Interviewer: The target is a peptidase inhibitor family I36 protein from Streptomyces.

Target sequence: MHDVKRRVPLLVGAALLVGGASIPAQAVDTAPHTVRVAKGQGKEACSWGVVCLYENADRNNGANAPMLLTNQNIPRLGKYAFDNKAGSVCNHTTRPVRVYERAGYKGPSETVKPAGCKNVRASFDDKASSLRFTS

Starting binder sequence: QSLPAQASARTHFRFLRRLARNNPRFREALSEETLEELYQELPDSQFRAMAQVFVLEFALEEEFLEFLEEEEQQ

Predicted starting complex, target first:
């Protein structure tokens, strides 16, 4: 007779699906503050909802190599041992991101459009020291 | 109602394409050309993840649910 309580499963299903298989498919704009350094290769190493700085060009396509993932402005990349390292960028967010040569959002910069990836221009390679979202 | 994230990648693509065609503010962030390139390049799970980031950031959850309902009536 009784399921004493008929629980609405709407949260449980979503929560279970957020496990390992759902996290990349649920790019969440309300994700916790994320700034982390990892090793990764390719666009798939950059979850949706963050910007990724890759040490090497072409999103580290040659080998698994250092990368930084962030949904936060970073006034000093040196805090994460990632100063003067970026060769390529993926912006898996909905806002433009601007990467700067000097800390504190100063000096020459590169802008990466939402949903876009690019190699930084040659004169900027290995020079990024800060980044922030614009707009 | 079911969660929008469970819809197919094609359904997400059709919704965002309609937005890119009809909404200049959305089109500034994600053009139809960029959207078509992403749909061709990304695996389905990655495309759905990208689409959901845009749906949430532009507060389009209700519009997407209405779109799903329209498709079910066909």
């Amino acid at each position: 007779m009784h399921d004493v309580k008929r629980r609405v499963p709407l949260l449980v299903g979503a929560a279970l699906l957020v496990g390992g298989a759902s996290i990349p498919a649920q790019a969440v704009d309300t994700a916790p503050h994320t700034v982390r350094v990892a090793k990764g290769q390719g666009k798939e190493a950059c979850s949706w909802g963050v910007v990724c700085l890759y040490e090497n060009a072409d999103r580290n396509n040659g080998a698994n190599a250092p990368m930084l993932l962030t949904n936060q402005n970073i006034p000093r990349l040196g805090k994460y041992a990632f100063d003067n390292k970026a060769g390529s960028v993926c912006n898996h967010t909905t806002r433009p991101v601007r990467v700067y040569e000097r800390a504190g959002y100063k000096g020459p910069s590169e802008t990466v459009k939402p949903a876009g990836c690019k190699n930084v221009r040659a004169s900027f390679d290995d020079k990024a020291s800060s980044l922030r979202f614009t707009s | 109602q079911s969660l929008p994230a469970q819809a197919s990648a094609r359904t997400h693509f059709r919704f965002l394409r309609r937005l890119a065609r009809n909404n200049p503010r959305f089109r500034e962030a994600l053009s139809e050309e960029t959207l078509e390139e992403l749909y061709q390049e990304l695996p389905d799970s990655q495309f759905r993840a990208m689409a959901q980031v845009f749906v949430l950031e532009f507060a389009l959850e209700e519009e997407f649910l209405e779109f799903l309902e329209e498709e079910e009536q066909q």

Designer: All structures and binding effects here are predictions, and none are measurements.

Interviewer: The first step changes the binder's L to A at position 30, T to S at position 34 and E to D at position 41. What do the old residues touch?

Designer: L30, in a loop, grazes the target's A115. In helix 3, T34 has no lasting contact and E41 forms a salt bridge with the target's K43. Computed binding goes down sharply, and the model cannot place the variant with confidence. Aspartate keeps the charge but is one carbon shorter, so it may struggle to reach K43, though any of the substitutions could be responsible.

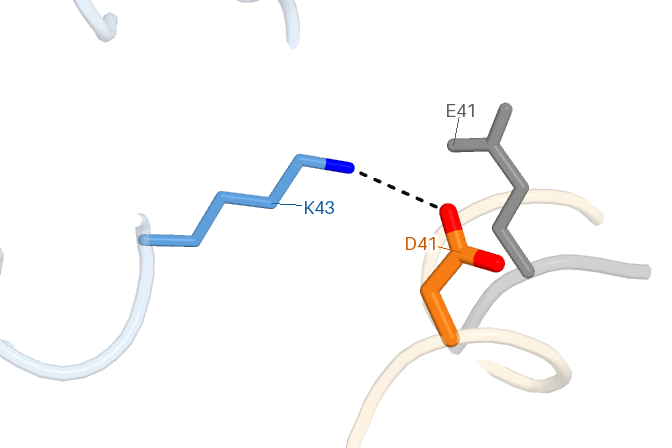
E to D at position 41 beside the target's K43, with the old side chain gray, the new one orange and target residues blue. Only one of the repeated predictions is pictured each time, with dashes for its possible hydrogen bonds; the discussion ignores those that don't recur across predictions.

Interviewer: What about Q to A at position 73?

Designer: Q73, near the end of helix 5, has no regular contact with the target. The prediction is essentially unchanged. The pose shifts, but alanine finds no partner either.

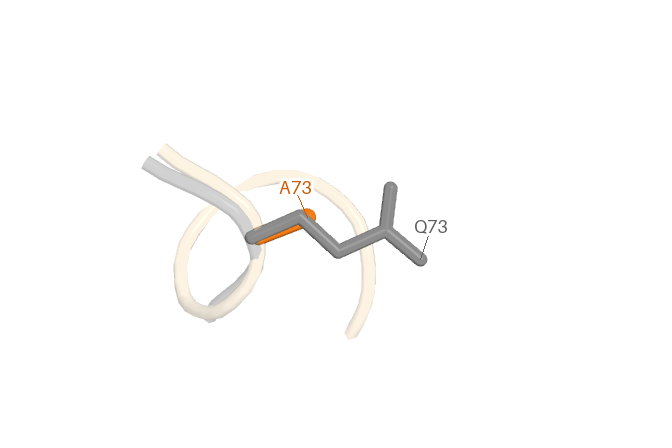
Q to A at position 73, with no target residue near enough to draw.

Interviewer: And E to G at position 57?

Designer: E57, in helix 4, rests against the target's T94. The variant comes out ahead in the prediction and becomes the parent sequence. Glycine only brushes the target's V28 and T94, and as the pose shifts, the binder's Q46 loses its hydrogen bond to the target's W48, while A49 eases off that ring. The contacts don't explain the gain, though removing a charged side chain from the interface may help.

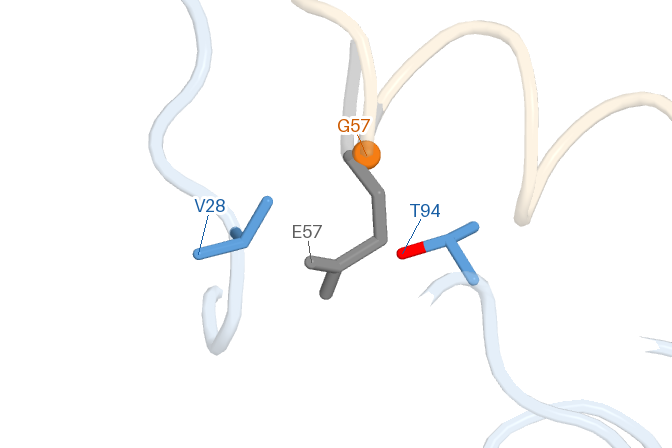
E to G at position 57 near the target's V28 and T94, with the old binder laid onto the new pose.

Interviewer: Next come E to D at position 41, G to M at position 57 and A to T at position 59.

Designer: E41 pairs with the target's K43, G57 skims its V28 and T94, and A59, in a loop, grazes its Q26. This variant is predicted to bind far worse, with no reliable pose. Both variants with aspartate at 41 fare badly, but neither isolates it, and methionine might also crowd the space glycine leaves.

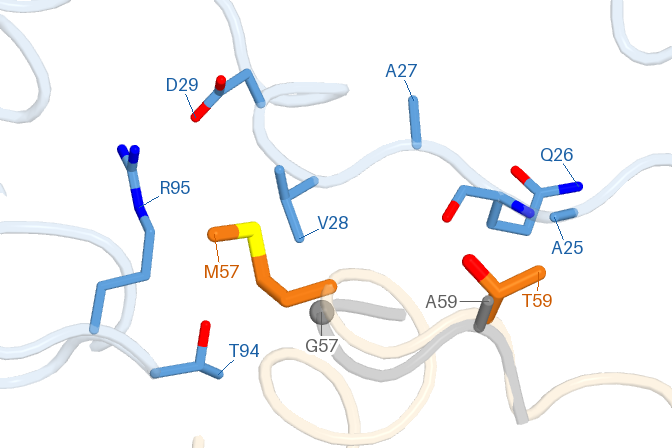
G to M at position 57 and A to T at position 59, laid onto the parent's pose near target residues A25 to D29, T94 and R95.

Interviewer: What does L to A at position 56 do?

Designer: L56, in helix 4, lightly touches the target's A27 and V28. Computed binding goes up, so the substitution is carried forward. Alanine keeps the same light contacts in a shifted pose. With two small residues now side by side, this end of the helix may settle more easily, but the contacts show no clear cause.

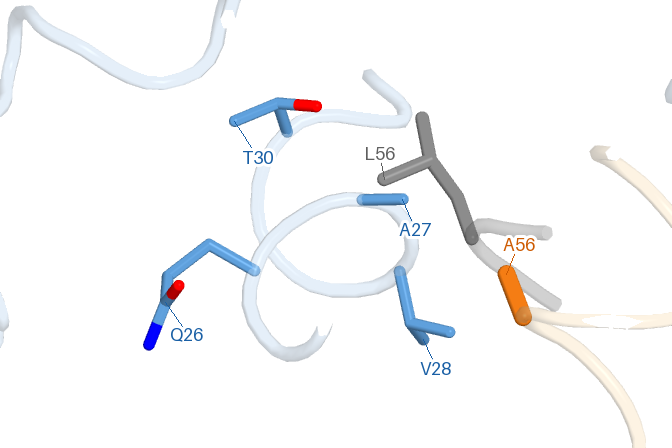
L to A at position 56 beside the target's Q26, A27, V28 and T30.

Interviewer: How about M to F at position 50, V to Q at position 53 and F to N at position 54?

Designer: All are in helix 4. On the target, M50 lies against W48, V53 against W48 and G49, and F54 against T94 and A115. The binder is much less likely to bind, by the model, and its placement becomes uncertain. Two greasy side chains turn polar, and burying amides without hydrogen-bond partners is costly. That is a plausible cause, although the stiffer ring at 50 could contribute.

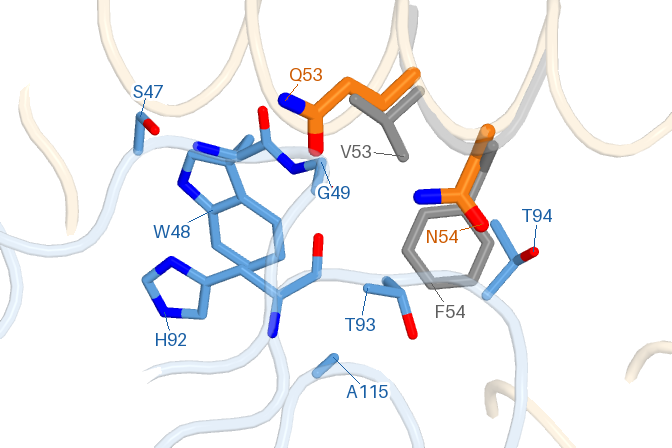
V to Q at position 53 and F to N at position 54, laid onto the parent's pose near target residues including W48, G49, T94 and A115.

Interviewer: This step combines H to N at position 12, T to R at position 34 and A to Q at position 49.

Designer: H12, in helix 1, makes no consistent contact. T34 now grazes the target's A115, and A49, in helix 4, grazes its W48. The modelled interface improves, giving a new parent sequence. The pose shifts, and R34 lies against A115 and hydrogen-bonds to its backbone, despite approaching the like charge of the target's K43. Q49 settles against W48, while N12 stays uninvolved. The longer side chains probably help by reaching surfaces the short ones only skim, but the credit can't be divided.

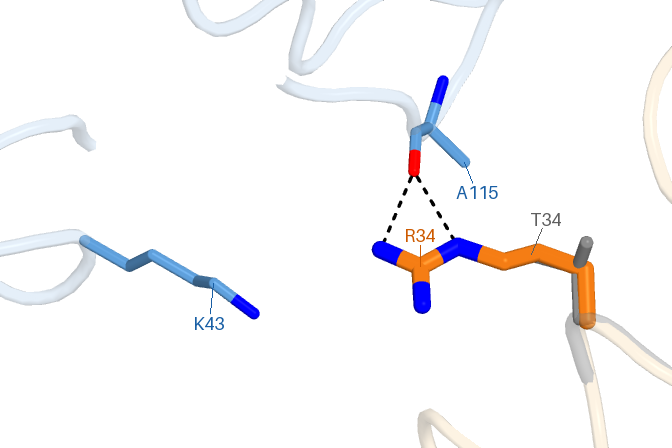
T to R at position 34 near the target's K43 and A115, with the old binder laid onto the new pose.

Interviewer: What follows from L to V at position 30, L to M at position 42 and P to I at position 43?

Designer: These are binder loop residues. L30 brushes the target's A115, L42 leans on its W48, and P43 has no stable contact. The variant falls far behind in the prediction. V30 skims the target's P114 and A115, M42 still meets W48, and I43 finds nothing. The binder shifts, bringing its Q46 against the target's E44 but pulling its L38 off W48 and its V53 off the target's G49. Losing proline's rigidity may unsettle the loop between helices 3 and 4, though that substitution isn't tested alone.

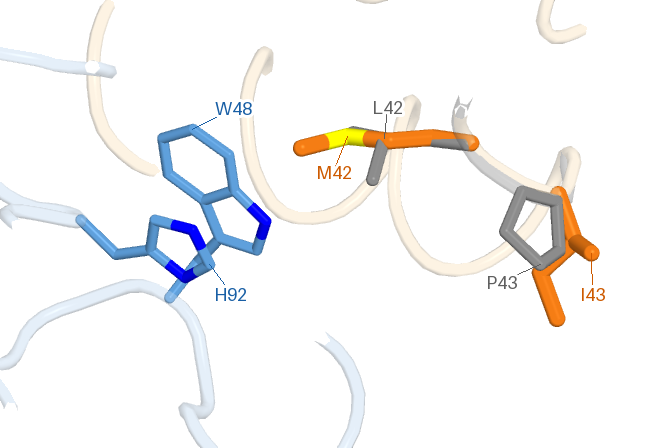
L to M at position 42 and P to I at position 43 near the target's W48 and H92, with the old binder laid onto the new pose.

Interviewer: And V to I at position 53?

Designer: V53 sits against the target's W48 and G49. Computed binding goes down. Isoleucine touches the same pair, but the pose moves, separating the binder's A29 from the target's P114 and the binder's L38 from W48. The spot seems too snug for even one extra carbon.

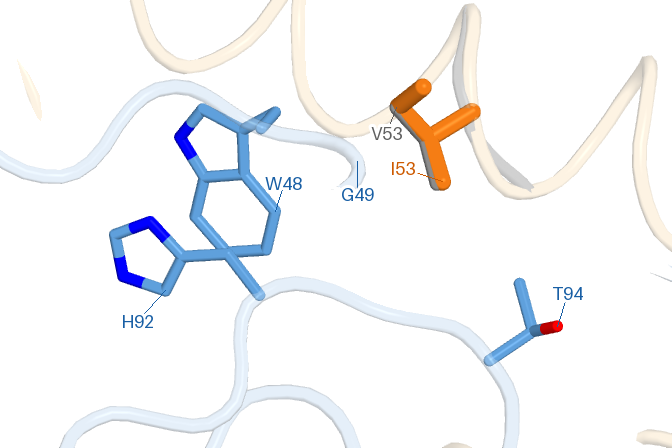
V to I at position 53 among the target's W48, G49, H92 and T94, with the old binder laid onto the new pose.

Interviewer: Now take E to W at position 41, L to I at position 42 and E to F at position 61.

Designer: E41 lies along the target's K43 and forms the salt bridge, L42 rests on its W48, and E61, in helix 5, has no regular partner. The modelled interface deteriorates badly. The binder adopts a different pose, where W41 holds no contact, I42 only grazes W48 and F61 meets the target's A25. Losing the charge pair and loosening the hold on W48 could both matter.

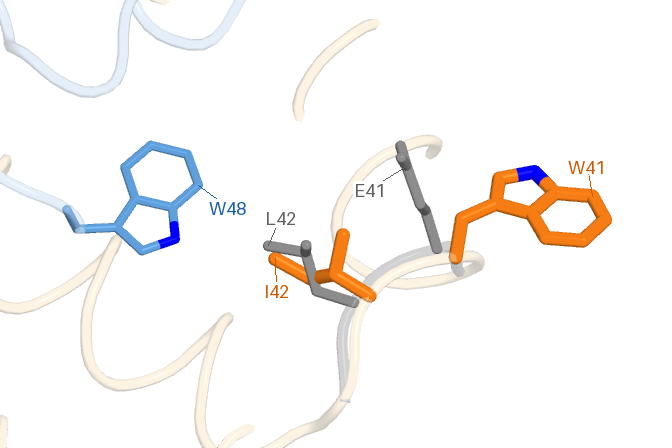
E to W at position 41 and L to I at position 42 near the target's W48, with the old binder laid onto the new pose.

Interviewer: What about F to H at position 67?

Designer: F67, in helix 5, doesn't engage the target. Computed binding stays about level, so the parent sequence stands. The pose shifts, but histidine stays out of the interface too.

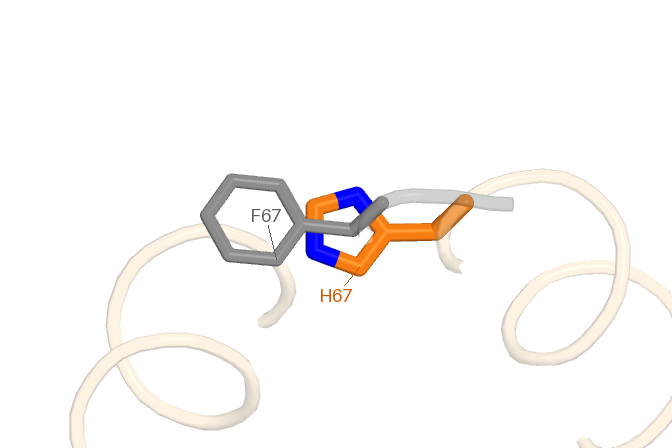
F to H at position 67, with no target residue close enough to show.

Interviewer: Does E to R at position 36 matter?

Designer: E36 is in helix 3, without a lasting target contact. The variant comes out roughly even and isn't kept. Arginine also lacks a partner in the shifted pose, which probably explains why reversing the charge matters so little.

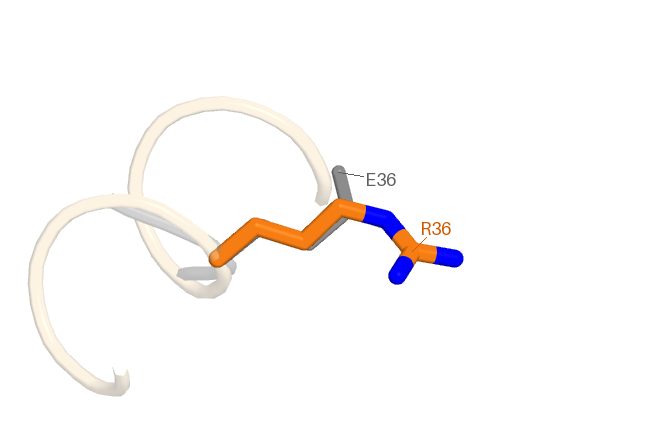
E to R at position 36, with the old binder laid onto the new pose and no target residue in range.

Interviewer: And S to Q at position 45?

Designer: S45, in helix 4, makes no consistent contact. The binder is about as likely to bind, by the model, and serine stays. Although the pose moves, the longer glutamine gains no hold on the target.

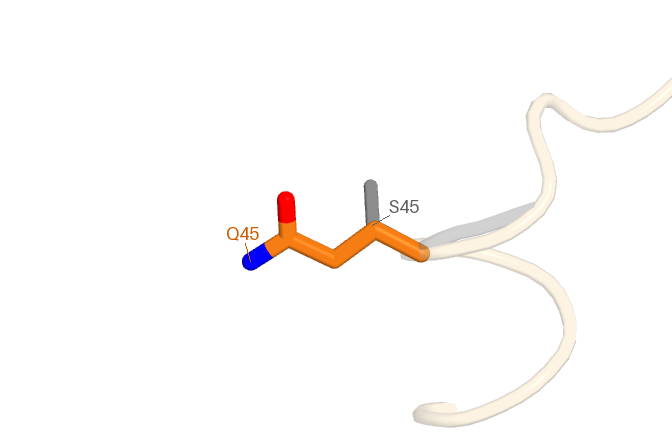
S to Q at position 45, with the old binder laid onto the new pose and no target residue near enough to draw.

Interviewer: What happens with L to Y at position 38?

Designer: L38, in helix 3, presses against the target's W48. The variant is predicted to bind much worse. Tyrosine touches the target's K43, W48, H92 and A115, and hydrogen-bonds to H92. As the pose shifts, the binder's R34 leaves K43 for the target's similarly charged K113 and hydrogen-bonds to the backbone of its P114, while the binder's Q46 meets the target's E44. But the binder's A29 comes off P114 and its V53 off the target's G49. The larger ring may win its contacts by wedging the rest of the binder out of place.

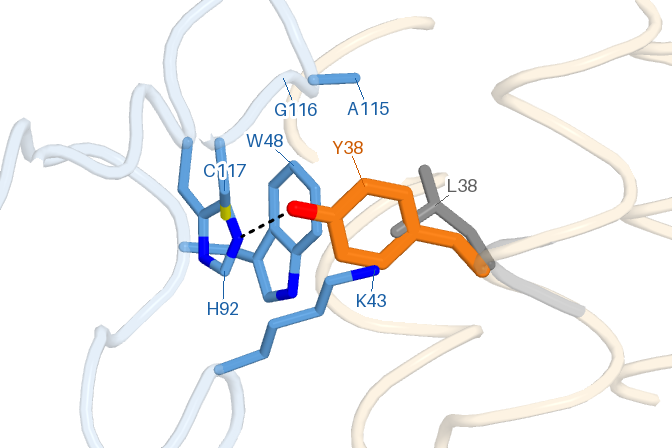
L to Y at position 38 among target residues including K43, W48, H92 and A115, with the old binder laid onto the new pose.

Interviewer: How does R to N at position 48 of the binder fare?

Designer: R48, in helix 4, has no persistent target contact. The variant comes out behind in the prediction. The pose shifts and asparagine has no partner either, so contacts don't explain the loss. Asparagine suits helices less well than arginine and might weaken this one.

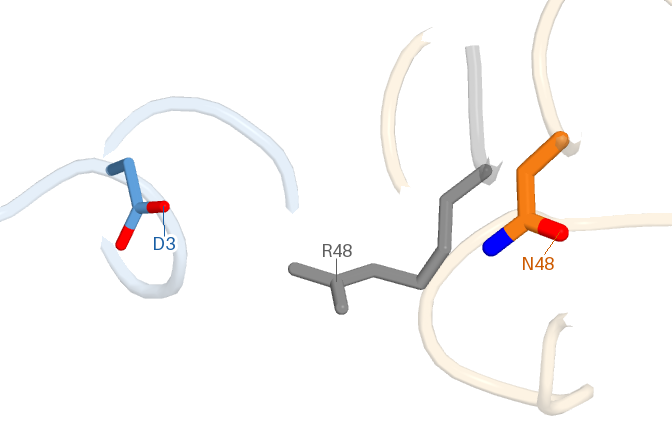
R to N at binder position 48, shown with the target's D3.

Interviewer: And F to G at position 58?

Designer: F58, in helix 4, covers the target's T94. Computed binding drops steeply. Glycine loses that contact, and in the shifted pose the binder's L38 leaves the target's W48 and its V53 leaves the target's G49. The ring probably braces the wider interface, and glycine's flexibility may add to the damage.

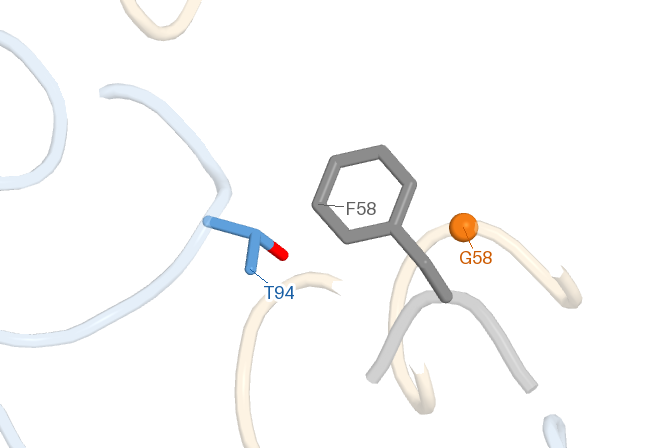
F to G at position 58 beside the target's T94.

Interviewer: Which design is best overall?

Designer: The one with H to N at position 12, T to R at position 34, A to Q at position 49, L to A at position 56 and E to G at position 57. It is predicted to bind far better than the start, with a confidently modelled interface.

Final binder sequence: QSLPAQASARTNFRFLRRLARNNPRFREALSEERLEELYQELPDSQFRQMAQVFVAGFALEEEFLEFLEEEEQQ

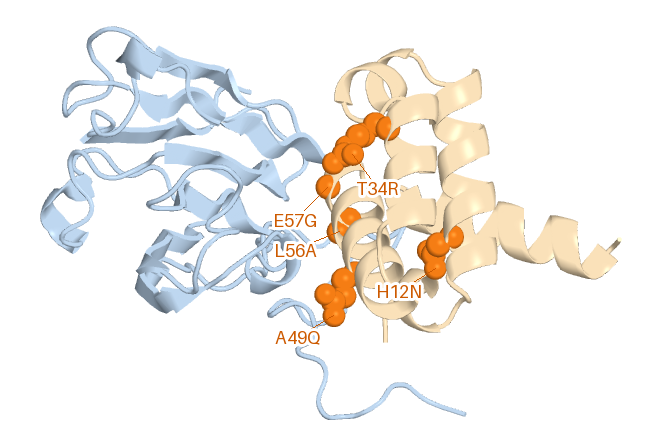
The final complex, with the target pale blue, the binder pale orange and side chains that differ from the start as orange spheres.

Interviewer: So what does this target want from a binder?

Designer: The predictions favor a close, mostly nonpolar fit around the target's W48, supplied by the binder's L38, L42, M50 and V53 along with Q49. They favor phenylalanines at 54 and 58 over the target's T94, with direct evidence for 58, and small residues at 56 and 57. Glutamate at 41 pairs with the target's K43, though its value is only tested alongside other substitutions. The same caution applies to the long arginine at 34, which reaches the backbone of the target's A115 while the binder's A29 rests on neighboring P114.

The model disfavors extra bulk at 38 or 53, removing the ring at 58, asparagine at binder position 48 and probably polar replacements in helix 4's greasy patch. Positions 36, 45, 67 and 73 tolerate the substitutions tried. Above all, the predictions favor side chains that preserve the overall fit over ones that add contacts by disturbing it.